# Substitutions in a minibinder designed against a MarR family protein

The target was a MarR family protein from Planctomycetia: MTKNKPKGKGTAPDRFRILNAFVDFSLRELTRNEIAVWMVLFRDTRKGTATVSQKFIAERCGISERTVRRMVLQLVNAGLLVVVRRGGIAVGASTYKVIPVTKTNFERRSKRWSIKEDNQLSG

The starting design was a 93-residue helical minibinder: DEEFDEEEVNRKIDRLIAEMLRMVAKVLDARAEGEEENGGGFSLDEDVEELEEIVEEIARELSEDGMASPETLEALKELARTFVEWLRALAAQ

The site was mostly helical, with hydrophobic residues flanked by arginines. Binder helix 1 ran from target A12 and R15, past R43, F42 and M39, to A36 and R32. Binder helix 3 lay along target F16, L19, N20, V23, D24, L27 and I35.

All structures and binding effects described here were computed, not measured. Each mutant was made from the best design so far, called the current lead, and compared with it.

1. D14W in the binder was expected to lower affinity for the target. D14, in helix 1, had formed a salt bridge with target R15 and rested against R43, whereas the mutant could not be docked reliably. Tryptophan probably suited this basic spot poorly, being bulky and uncharged. The starting design remained the current lead.

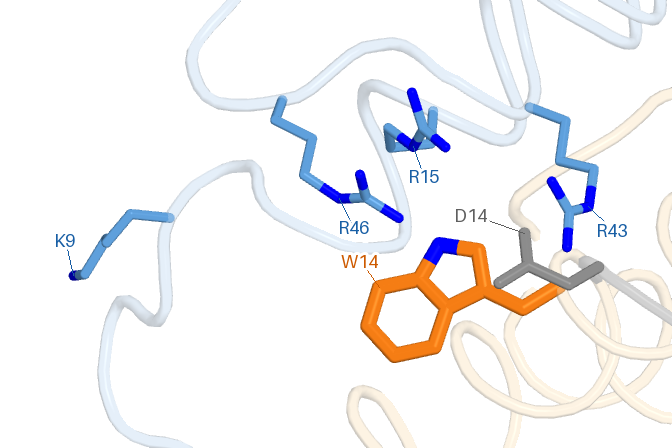
D14W near target R15, R43 and R46, with the old side chain in gray, the new one in orange and target residues in blue. The close-ups each come from a single predicted structure, whose polar contacts are dashed; the text follows the consensus of the predictions, so the two can differ.

2. L76K, when placed in the current lead, favorably shifted predicted binding. L76, in helix 3, had touched target F16, but lysine found no stable partner. The binder moved, its E6 gaining a hydrogen bond to the backbone of target A12, while its N10 and L16 met target A12 and L19, respectively. The benefit may have come from this repositioning, and L76K was carried forward.

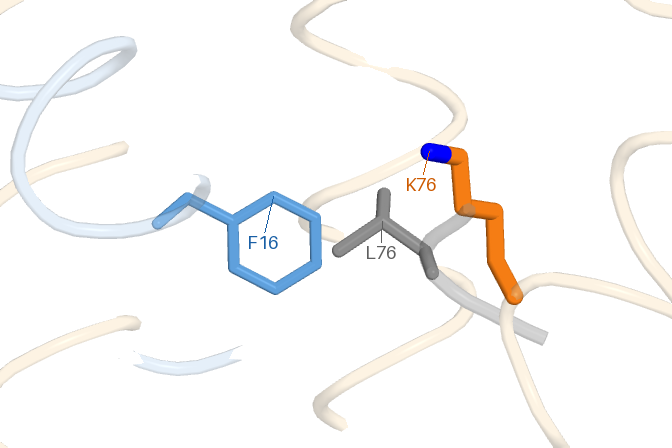
L76K beside target F16.

3. Bottom line on I13K with M20L: much poorer predicted binding. In helix 1, I13 had lain against target A12, R15 and F16, and M20 against target L19 and M39. The mutant had no dependable binding mode. A lysine beside R15 could plausibly be repelled, but the two substitutions were not separated, and both were dropped.

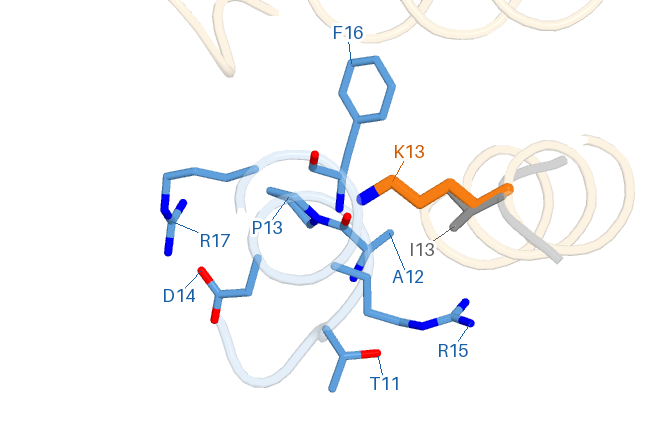
I13K, overlaid on the earlier design's pose, near target A12, R15 and F16.

4. E6D was expected to raise affinity. Like the glutamate before it, this helix 1 aspartate touched target G10 and hydrogen-bonded to the backbone of T11 and A12. Binder N10 also gained a hydrogen bond to target T11. The shorter side chain may have held this end of the helix in better register while keeping its charge. This mutant became the current lead.

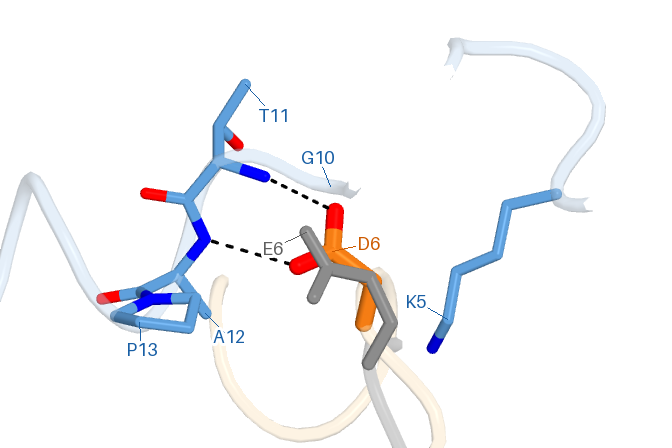
E6D beside target G10, T11 and A12.

5. Placing L62A in the current lead shifted modelled binding very unfavorably. L62, in helix 2, had covered target P13 and F16, and alanine kept hold of neither. A methyl group was presumably too small to cover these nonpolar rings, and a new contact between binder I17 and target L19 did not compensate. Leucine was kept.

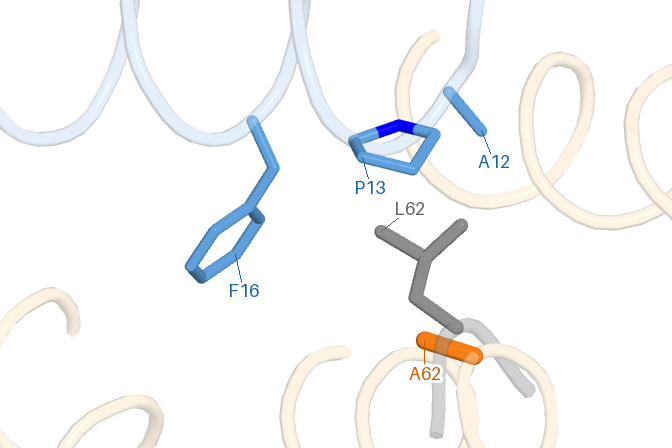
L62A opposite target P13 and F16.

6. The bottom line on D14E was far poorer computed binding. In the current lead, D14 formed salt bridges with target R15 and R46 and met R43 through close contact and a backbone hydrogen bond. Glutamate retained only the bridge to R46, although binder D6 and F83 gained contacts elsewhere. Charge alone thus seemed insufficient, with aspartate's shorter reach also mattering. D14 stayed.

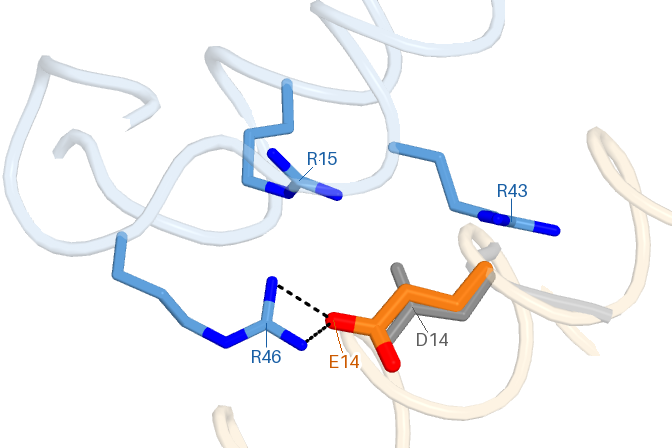
D14E among target R15, R43 and R46.

7. I13V with T82W was expected to lower affinity sharply. Binder I13 had contacted target A12, R15 and F16, and T82, in helix 3, had contacted target V23. No credible complex emerged for the mutant. Valine may have left a gap, or tryptophan may have crowded the interface. Neither could be blamed individually, and neither was retained.

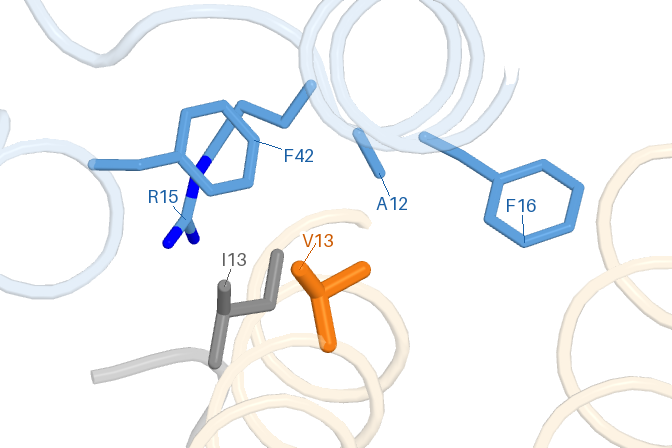
I13V near target A12, R15, F16 and F42.

8. L62T, introduced into the current lead, moved predicted binding in an unfavorable direction. Threonine, like alanine, lost leucine's steady contact with target P13 and F16. Short and partly polar, it probably could not supply the nonpolar surface that these rings needed. The current lead was unchanged.

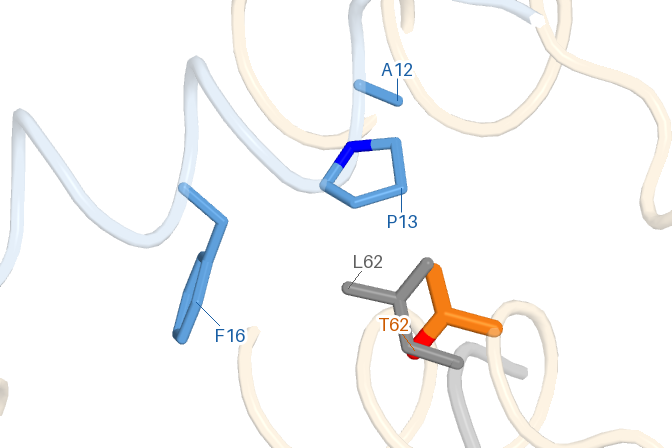
L62T opposite target P13 and F16.

9. For L62Q with L79Y, the bottom line was much poorer modelled binding. Binder L62 had met target P13 and F16, while L79, in helix 3, had met target N20 and V23. The mutant could not be placed with any certainty. Putting a polar amide at 62 may have hurt, in keeping with the earlier losses there, but the larger tyrosine could also have contributed. Both were discarded.

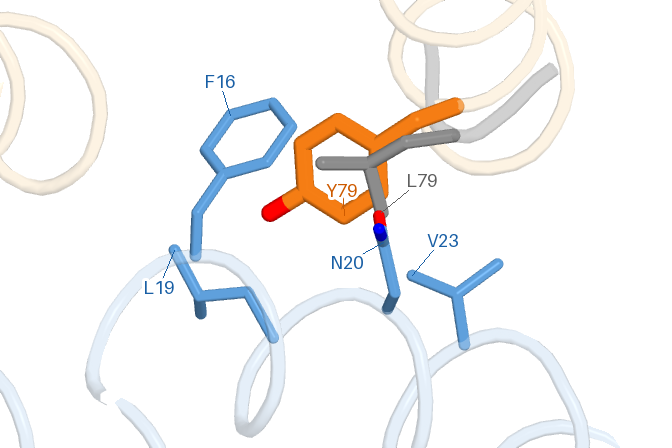
L79Y near target F16, L19, N20 and V23.

10. D6N in the binder was expected to reduce affinity greatly. Aspartate had touched target G10 and hydrogen-bonded to the backbone of T11 and A12, but asparagine only grazed A12. Binder F4 also lost target P13, and binder N10 lost its hydrogen bond to target T11. Since glutamate had made the same backbone bonds, a carboxylate seemed important: it accepts hydrogen bonds more strongly than a neutral amide. D6 was kept.

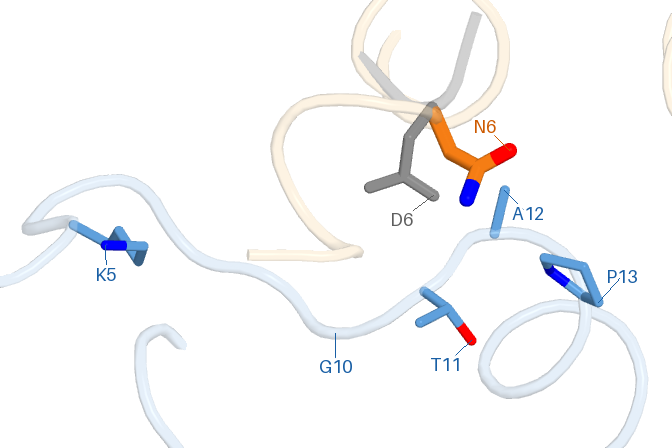
D6N beside target G10, T11, A12 and P13.

11. N10Y, when placed in the current lead, shifted computed binding strongly for the worse. N10, in helix 1, had hydrogen-bonded to target T11 and R15 and touched A12. Tyrosine lay against all of these, kept a bond to R15 and reached the backbone of target T45, but lost the bond to T11. Farther along, binder I17 gained target L19 and binder L21 lost target A36. The contacts did not readily explain so large a penalty, though the ring may have displaced the helix. Asparagine stayed.

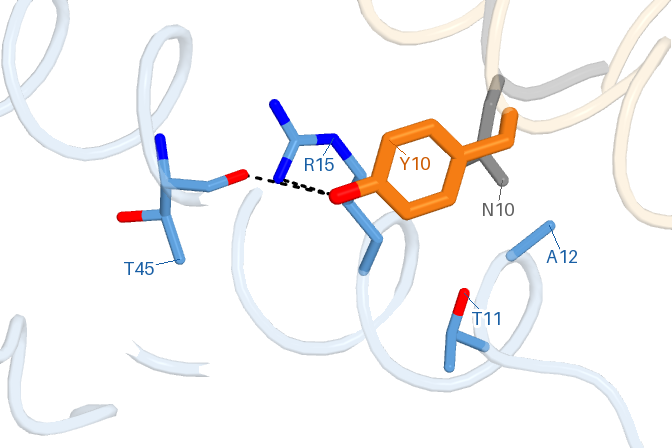
N10Y near target T11, A12, R15 and T45.

12. Bottom line on L62H: poorer predicted binding. Histidine preserved leucine's contact with target P13 but not with F16, while binder I17 gained target L19. Its flat, polar ring apparently fitted less well than an aliphatic chain, again suggesting that position 62 needed to cover both target rings. The mutant was set aside.

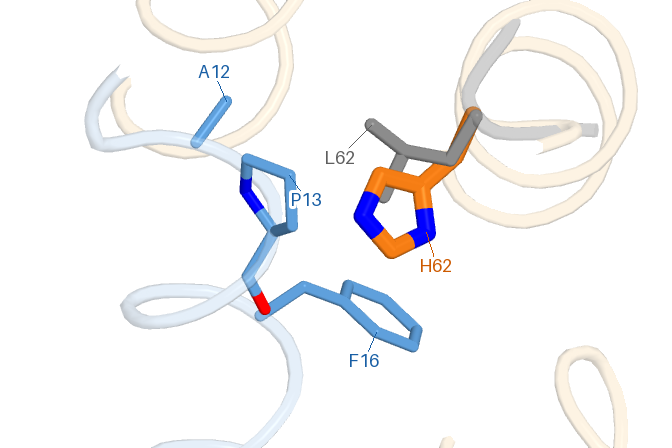
L62H opposite target P13 and F16.

13. A18D with L28F, both in helix 1, was expected to raise affinity. A18 had only brushed target R43 and R60, whereas aspartate rested against R43 and formed salt bridges with both. F28 lay against target R32, as leucine had. Binder I17 and V24 gained contacts with target L19 and R32, respectively, and binder R31 no longer sat close to the like-charged R32. Against this, binder D14 lost its backbone bond to R43, and binder L90 left R32. The new charge pairing offered a plausible explanation, but an aromatic ring can also sit well against arginine, and neither substitution was tested alone. Both entered the current lead.

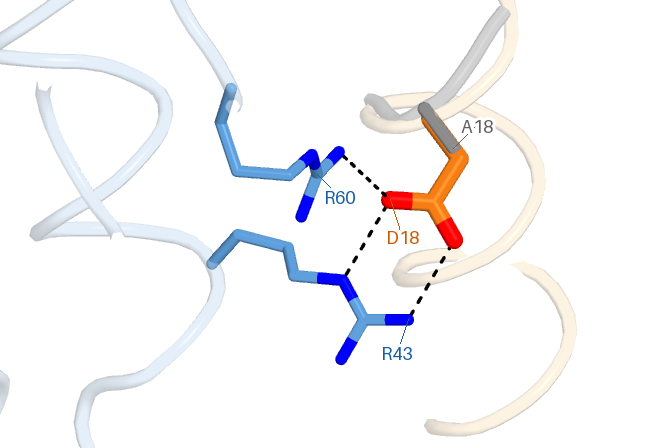
A18D facing target R43 and R60.

14. Restoring leucine through K76L shifted predicted binding very unfavorably. In the current lead, K76 now touched target F16, and leucine did so too. The losses lay elsewhere: binder F4 and L62 left target P13, and binder I17 left target L19. As with the original L76K, this position seemed to act through the seating of the whole binder more than through its own contact. Lysine was retained.

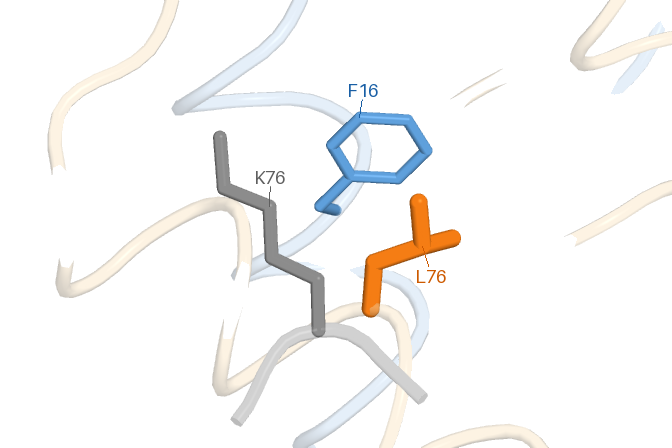
K76L beside target F16, with the old binder overlaid on the new pose.

15. The bottom line on I17V with T82L was that modelled binding was essentially unaffected. In helix 1, valine kept isoleucine's contacts with target M39, F42 and R43 but not L19. Leucine at 82 kept target V23 and added D24. Binder I13 and L90 gained target F42 and R32, respectively, while binder N10 lost a backbone hydrogen bond to target R15. Gains and losses may have balanced, and the current lead stood.

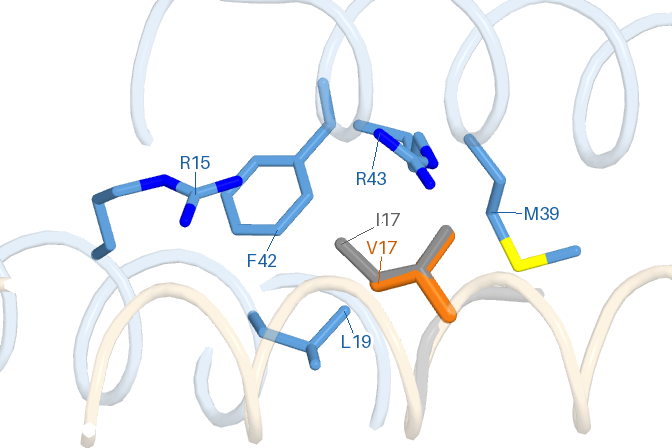
I17V near target L19, M39, F42 and R43.

16. I17V alone was expected to leave affinity about intact. Valine again lost target L19 and held M39, F42 and R43, while binder I13 reached target F42 and binder W86 reached target R28. Neighboring I13 perhaps made up for the missing methyl group. Comparison with the preceding mutant suggested that T82L had also had little effect. The current lead was kept.

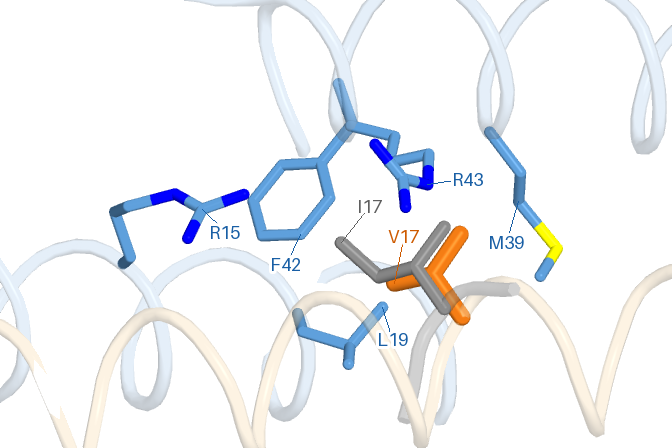
I17V near target R15, L19, M39, F42 and R43.

The best design overall was mutant 13, which carried E6D, A18D, L28F and L76K. It was predicted to bind far better than the starting design, through a confidently modelled interface.

Its sequence was: DEEFDDEEVNRKIDRLIDEMLRMVAKVFDARAEGEEENGGGFSLDEDVEELEEIVEEIARELSEDGMASPETLEAKKELARTFVEWLRALAAQ

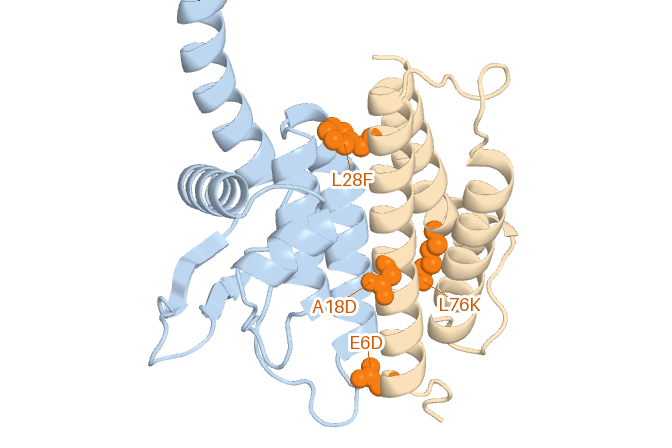
The final complex, with the target in pale blue, the binder in pale orange and side chains that differ from the start as orange spheres.

For this target, the predictions favored a helix 1 with precisely placed polar groups. Binder position 6 did best with aspartate against the backbone of target T11 and A12, position 10 with asparagine bonding to target T11 and R15, and position 14 with aspartate beside target R15 and R43. Aspartate at 18, bridging target R43 and R60, was favored together with phenylalanine at 28, against target R32.

Hydrophobic side chains carried the remainder of the modelled interface. Binder L62 covered target P13 and F16, while I13, I17, M20 and L21 lined the surface from target A12 to M39, V40 and F42. Binder L79 and W86 met the stretch from target F16 to L27 and I35. Position 17 tolerated valine, and position 82 apparently tolerated leucine. Position 76 was better as lysine than as leucine, despite its aromatic neighbor, target F16.

The predictions argued against a neutral amide at binder position 6, tyrosine at 10, a longer acid or a bulky ring at 14, and small or polar replacements at 62. The pairs I13K with M20L, I13V with T82W, and L62Q with L79Y were also disfavored, although the share of each substitution remained unknown.